The target is an alphaproteobacterial sulfide:quinone oxidoreductase: MMDIRKIDDRISVSPQIEPGDVAELAAQGYRSIICNRPDGEEAGQPDHAQIAAAAEEAGLTFVTLPVTPGQMNAALVAEFGAAMEQLPTPVLAYCRSGTRSATAWALSQSGRKGRDEILLAARQAGYDLSGIAGALRDPG

The starting design is a 65-residue minibinder: MTIEEFLEIFNREMNKAAEAEMKAQGISPSDEEKAAEVEDKVFDKNVPGFGPIYRRELREQRRRQ

This is the structural model for those sequences.
Amino acid sequence: MMDIRKIDDRISVSPQIEPGDVAELAAQGYRSIICNRPDGEEAGQPDHAQIAAAAEEAGLTFVTLPVTPGQMNAALVAEFGAAMEQLPTPVLAYCRSGTRSATAWALSQSGRKGRDEILLAARQAGYDLSGIAGALRDPG
Amino acid sequence: MTIEEFLEIFNREMNKAAEAEMKAQGISPSDEEKAAEVEDKVFDKNVPGFGPIYRRELREQRRRQ
């Protein structure tokens, strides 16, 4: 059973998904998957290529943007933001718990959405990102 | 403050916390799967609490100037 954590109408995040979950994501209306989890973090973890193959079969766009804890950089954040502008939505982004995906999303939206709007959307999805509030800038 | 400046502090503090936890558990950084699990769990645990850490680091920078 998938554990989908909806942030807004364009993106949800989740913990690790399995290749068998992808058809259900397509049935629920998702159009793209972002893998934020580097391969090899855990025994039994599906490689991103297995998820990519399932996405291709189901007609979803798939990209990888690996987020290593302790190695987030501005280029990664910019790539996540560009993906949100370019990929068909809604998007499902995943890592181990969803936290890295939600954090990368929130940072990517700085200057595009209000800080409180970003933090509330994440909180409604189950992620307390108040610790990164200092990095989030309101539009304008 | 730029996102680059924020991420420098953020990454340093996450790595410091992960190193401390690996030491406390007796996990070698060369044990890649166990190290990755610690780094991941430390990230999840410390994202909510990072705000006070960040404010402390900014105060330290001001004192050194």
């Amino acid at each position: 059973m998938m554990d989908i954590r909806k942030i807004d109408d364009r993106i949800s995040v989740s913990p690790q998904i399995e290749p068998g979950d992808v058809a259900e994501l397509a049935a629920q209306g998702y159009r793209s998957i972002i893998c934020n989890r580097p391969d090899g973090e855990e025994a039994g973890q599906p490689d991103h290529a297995q998820i990519a193959a399932a996405a291709e079969e189901a007609g979803l766009t798939f990209v990888t943007l690996p987020v290593t804890p302790g190695q987030m950089n501005a280029a990664l954040v910019a790539e996540f933001g560009a993906a949100m502008e370019q990929l068909p939505t809604p998007v499902l982004a995943y890592c181990r718990s969803g936290t890295r995906s939600a954090t990368a999303w929130a940072l990517s939206q700085s200057g595009r959405k209000g800080r409180d709007e970003i933090l509330l959307a994440a909180r409604q999805a189950g992620y307390d990102l108040s610790g990164i509030a200092g990095a989030l800038r309101d539009p304008g | 403050m730029t996102i680059e400046e924020f991420l420098e502090i953020f990454n340093r503090e996450m790595n410091k916390a992960a190193e401390a936890e690996m030491k406390a558990q007796g996990i070698s950084p060369s044990d890649e799967e166990k190290a990755a699990e610690v780094e991941d769990k430390v990230f999840d645990k410390n994202v909510p609490g990072f705000g006070p850490i960040y404010r402390r680091e900014l105060r330290e920078q001001r004192r050194r100037q």

The site spans the target's loops at G40–A43, P69–N73, R96–S97 and D128–I132, plus nearby helices. Binder helix 1 lies along target G70–V77 and reaches I132 and A135. Helix 2 crosses target E41, P69 and R96–T103, while helix 3 meets target G131. All structures and binding outcomes here are computed predictions, not measurements. Each candidate modifies the incumbent, the best design so far, and residues are the binder's unless assigned to the target.

## Candidate 1

Our calculations indicate that F6L+N11Y strongly disfavors complex formation. In helix 1 of the incumbent, F6 rests on target I132 and A135, and N11 hydrogen-bonds to the backbone of target Q71 and M72. The variant cannot be placed reliably. Leucine offers less surface, and tyrosine probably cannot reproduce the small amide's bonds, so either could be responsible.

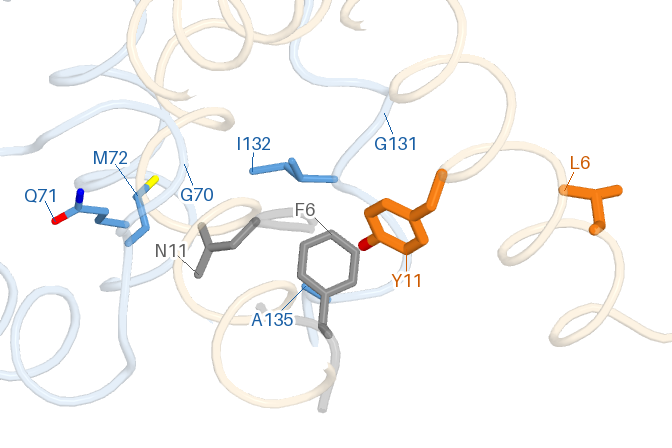
F6L+N11Y laid onto the incumbent's pose, with old side chains gray, new ones orange and target residues, including Q71, M72, I132 and A135, blue. These views use one predicted model apiece and draw its polar contacts as dashes; some don't hold up in repeat predictions, and the text doesn't count them.

## Candidate 2

Put simply, N15L+A36Y+E39W+F43L is predicted to make this binder stick less tightly. F43, in helix 2, nestles among target P69, M72, T99, R100 and T103, of which leucine retains only R100. L15 also forfeits a hydrogen bond to the backbone of target G70. The new aromatics add contacts around target P69, apparently too little to compensate.

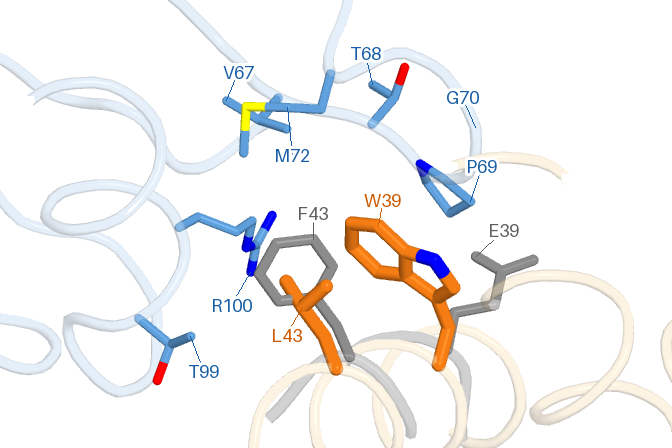
F43L and E39W beside target T68, P69, M72, T99 and R100.

## Candidate 3

Against the target, the L7I+D40Q+F43Y+D44L variant is predicted to perform far worse than the incumbent. No dependable complex emerges, leaving only the old contacts as clues. L7 lies against target M72 and N73, D40 forms salt bridges with target R96 and R100, and D44 engages target R96, S97 and T99. Removing both acids while reshaping two hydrophobic contacts leaves several possible causes.

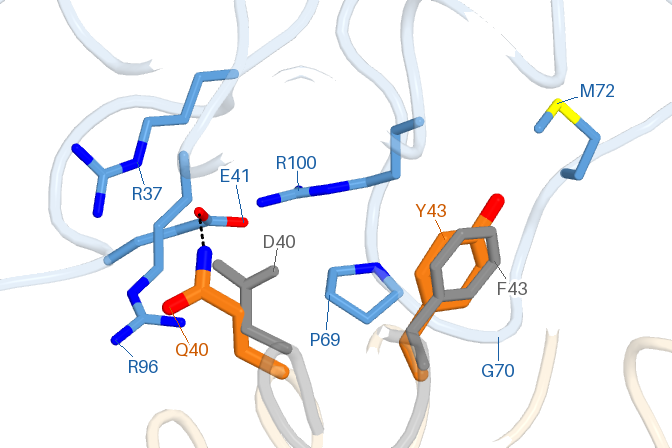
F43Y and D40Q near target E41, P69, M72, R96 and R100.

## Candidate 4

The E39Y+F43L variant is expected to bind less avidly than the incumbent. Y39 touches target P69 as the glutamate does, but L43 loses target P69, M72 and T103. N11 also drops its bond to target Q71. Both leucine candidates lose packing at 43, suggesting that the side chain underfills the ring's space.

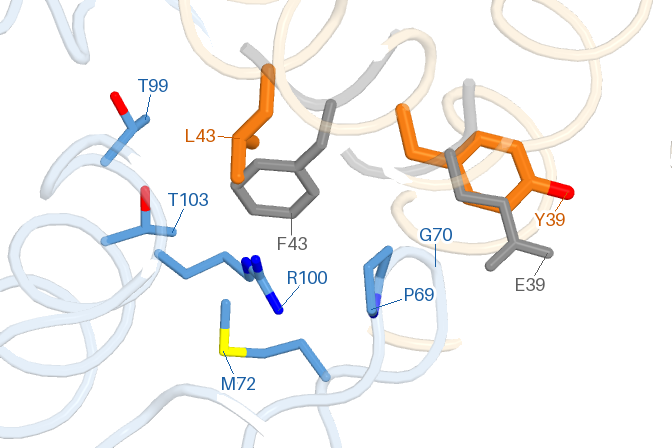
F43L and E39Y with target P69, M72, T99, R100 and T103.

## Candidate 5

For F6L+F43W+G51A, modelled binding is much weaker than the incumbent's, with no trustworthy arrangement on the target. G51, in helix 3, only grazes target G131 beforehand. Tryptophan may be too large for the space between target P69 and T103, but F6L also appears in candidate 1, so the cause remains open.

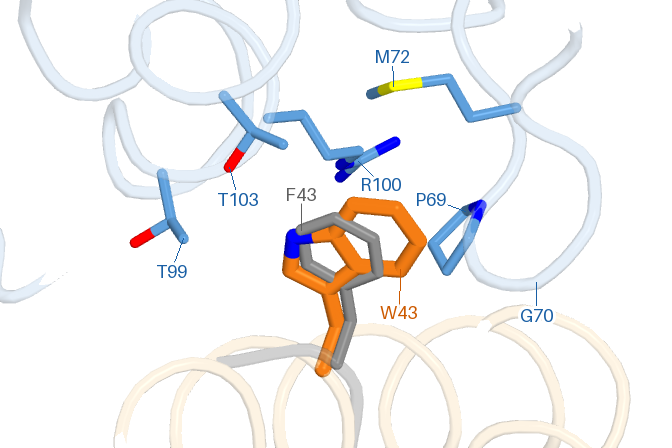
F43W among target P69, M72, T99, R100 and T103.

## Candidate 6

Our calculations indicate that E39R+G51E favors complex formation. R39 keeps the contact with target P69, E51 settles against target G131, and F10 now reaches target I132. Fuller packing along that loop may explain the gain, although the charge reversal at 39 could contribute. Both changes enter the incumbent.

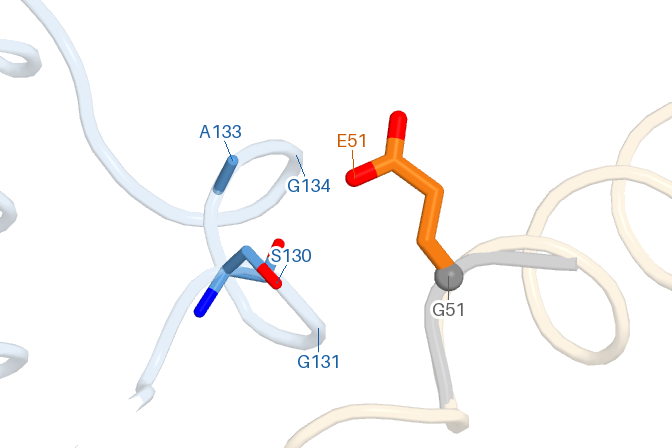
G51E beside target S130, G131, A133 and G134.

## Candidate 7

N15T+E33M+E37W+P48N is predicted to leave the binder sticking about as before. T15 loses the hydrogen bond to target G70. In helix 2, M33 adds target E42 to its contact with A43, and W37 merely brushes target E41. The backbone of loop residue N48 gains a bond to target S130. Gains and losses may cancel, and the incumbent stays.

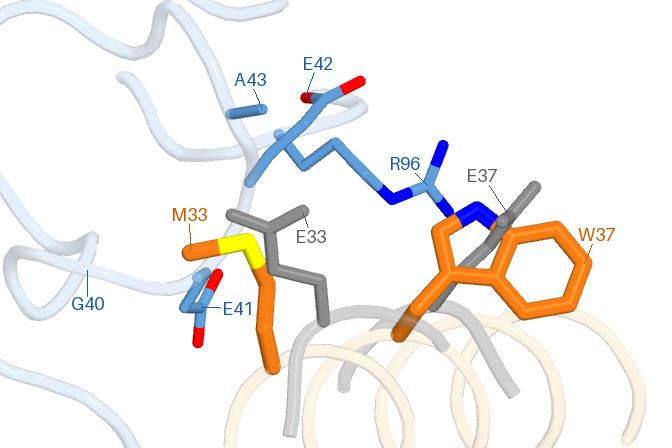
E33M and E37W near target E41, E42, A43 and R96.

## Candidate 8

The F43D+D44A variant performs far worse than the incumbent in the prediction. D43 keeps target P69 and bonds to the backbone of target G70, but abandons the ring's other partners. A44 touches target T99 without the aspartate's hydrogen bonds to target S97 and T99. A new polar contact seems a poor trade for these losses, especially as burying a carboxylate costs hydration.

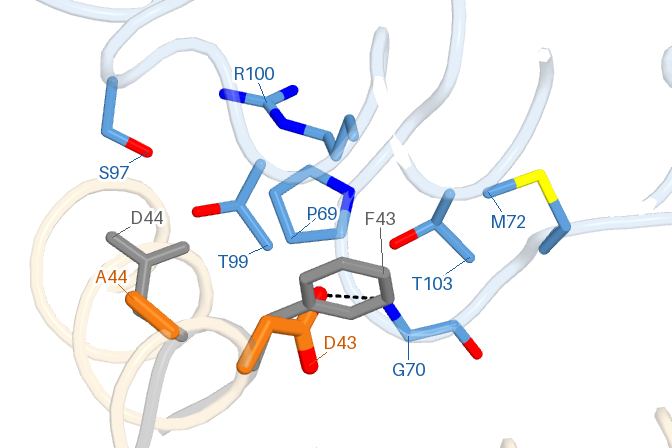
F43D+D44A with target P69, G70, S97, T99 and R100.

## Candidate 9

The L7V+F10V+E33Y+A36R variant is expected to bind far less avidly than the incumbent, and its placement is unresolved. The valines shorten side chains that reach target M72, N73 and I132, plausibly hollowing out the binding face of helix 1. Added bulk at 33 and 36, which face target A43 and E41 in the incumbent, could also interfere.

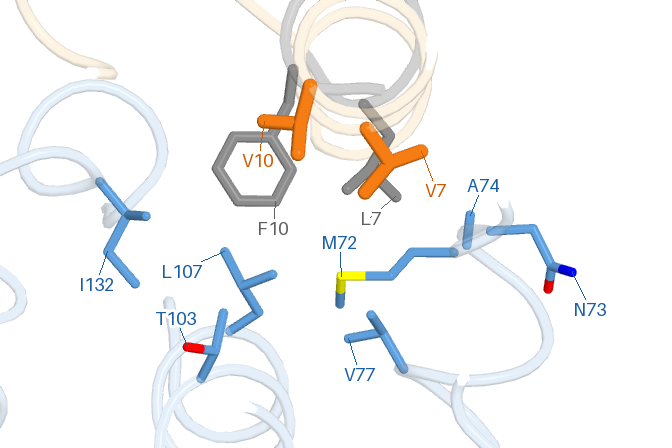
L7V and F10V near target M72, N73 and I132.

## Candidate 10

For E33Q+E37N+E60A, computed binding is stronger than the incumbent's. Q33 now lies along target E41 and E42 and hydrogen-bonds to the backbone of target A43, while E51 gains bonds to the backbone of target G131 and G134. Positions 37 and 60 make no lasting target contact before or after. Shedding negative charge may ease repulsion from the target's acidic loop. All three changes carry forward.

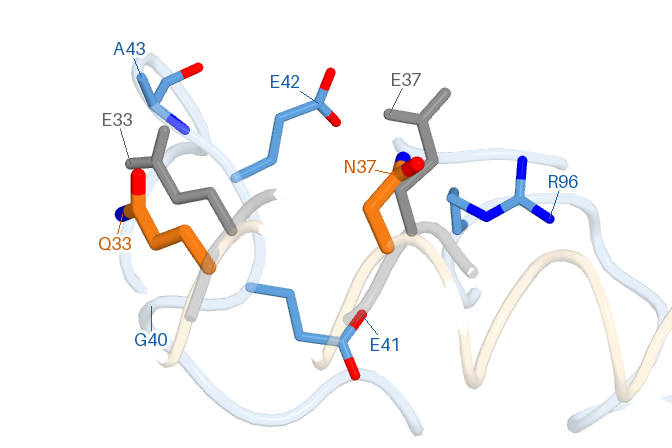
E33Q and E37N beside target E41, E42 and A43.

## Candidate 11

Put simply, M1P+D40A is predicted to make the binder stick more tightly. A40 gives up salt bridges with target R96 and R100, but also removes a negative charge close to target E41, whose backbone now bonds to N37. P1 only skims target G134. Relief from repulsion may outweigh the lost bridges, though neither change is tested alone. Both join the incumbent.

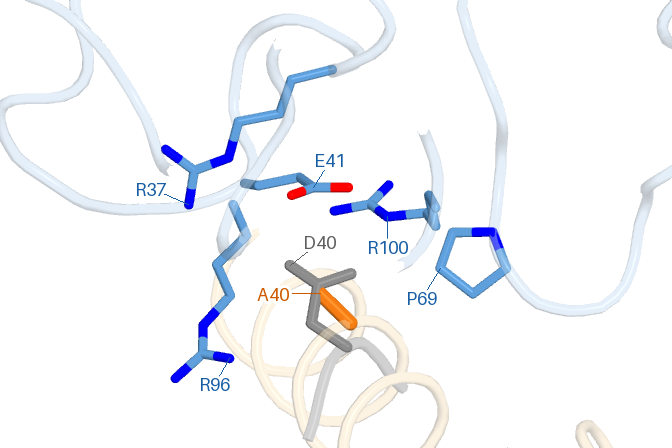
D40A amid target E41, P69, R96 and R100.

## Candidate 12

Against the target, the A18S+Q33L variant is modelled as on par with the incumbent. Position 18 has no persistent target contact either way. L33 trades the hydrogen bond to target A43 for packing along target E41–A43, apparently an even exchange. Neither change is kept.

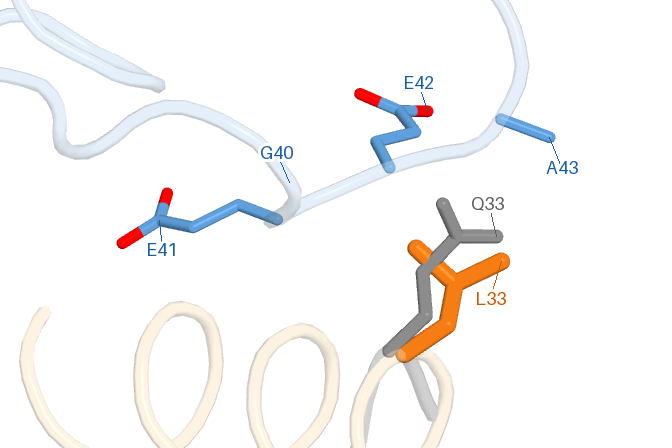
Q33L beside target G40, E41, E42 and A43.

## Candidate 13

The F6Y+N11V+Q33N+D44L variant is expected to bind much less avidly than the incumbent, with no convincing bound structure. Valine cannot make the side-chain bonds of N11 to target Q71 and M72, nor can leucine replace the polar links of D44 to target R96 and S97. A hydroxyl near nonpolar target I132 and a shorter amide at 33 may add to the cost.

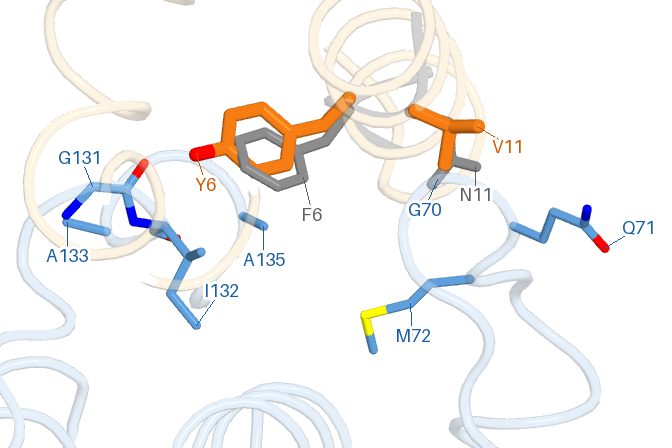
N11V and F6Y laid onto the incumbent's pose, near target Q71, M72, I132 and A135.

## Candidate 14

For P1I+F50M, predicted binding is weaker than the incumbent's. Position 1 still grazes target G134, and M50 in helix 3 meets target G131 as the phenylalanine does, so the contacts don't explain the drop. A flat ring might cover glycine better than a flexible chain does.

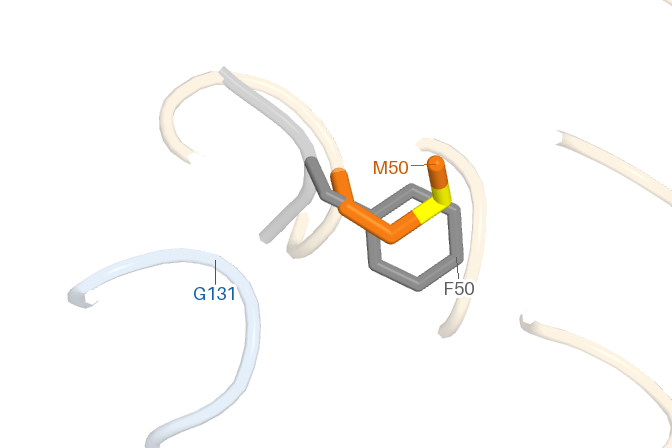
F50M against target G131.

## Candidate 15

Our calculations indicate that F6V+N11S+R39K+E51D heavily disfavors complex formation, and no reliable binding geometry results. Valine may fall short of target I132 and A135, and serine of the backbone of target Q71 and M72. The other changes preserve charge but shorten side chains near target P69 and G131, so they cannot be excluded.

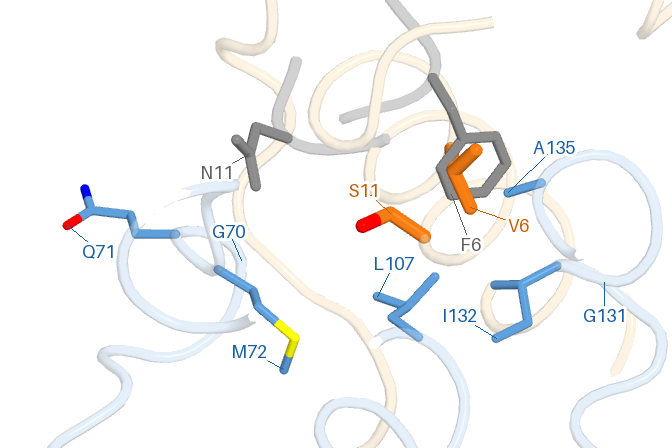
F6V and N11S with target Q71, M72, I132 and A135.

## Candidate 16

I3L+E13H+P48S+Y54F is predicted to make the binder stick more tightly. L3, in helix 1, keeps target V77 and adds A74. In helix 3, F54 rests on target G134, where tyrosine has no steady contact. S48 retains target D128, and position 13 stays out of the interface. The added nonpolar packing is a plausible explanation, and all four changes are kept.

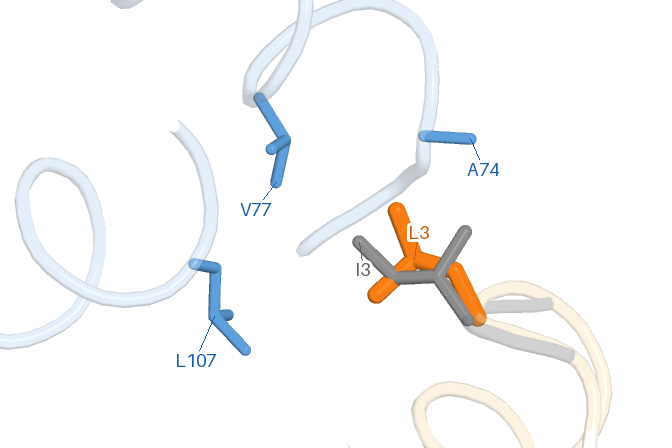
I3L beside target A74, V77 and L107.

## The resulting design

The best design combines candidates 6, 10, 11 and 16 and is predicted to bind far better than the start: PTLEEFLEIFNRHMNKAAEAEMKAQGISPSDEQKAANVRAKVFDKNVSGFEPIFRRELRAQRRRQ

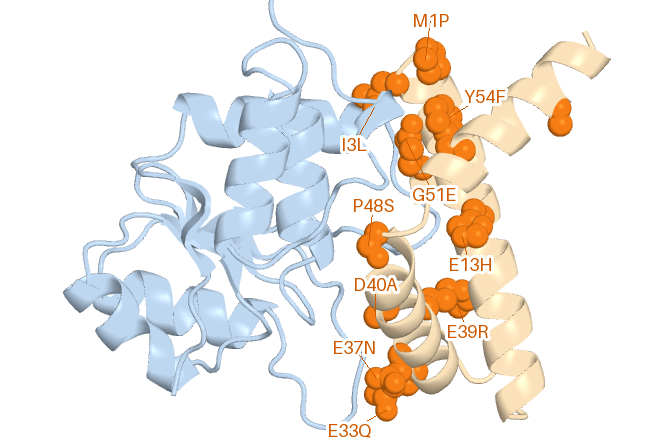
The whole final complex, with the target pale blue, the binder pale orange and side chains that differ from the start as orange spheres.

## What this target wants

The predictions favor phenylalanine at 43, between target P69, M72 and the T99–T103 helix. They also favor well-placed polar groups: N11 and N15 for the backbone of target G70–M72, and D44 for target R96 and S97. Hydrophobic L3, F6, L7 and F10 supply packing from helix 1, while F50, E51 and F54 cover target G131 and G134.

Near the target's acidic E41 and E42, the predictions favor uncharged side chains: glutamine or leucine at 33, asparagine at 37 and alanine at 40, even at the expense of salt bridges. They argue against shrinking the hydrophobic face of helix 1 or replacing F6, N11, F43 or D44. Every candidate altering one of those four fares worse, although each carries other changes too, so their individual roles remain inferences.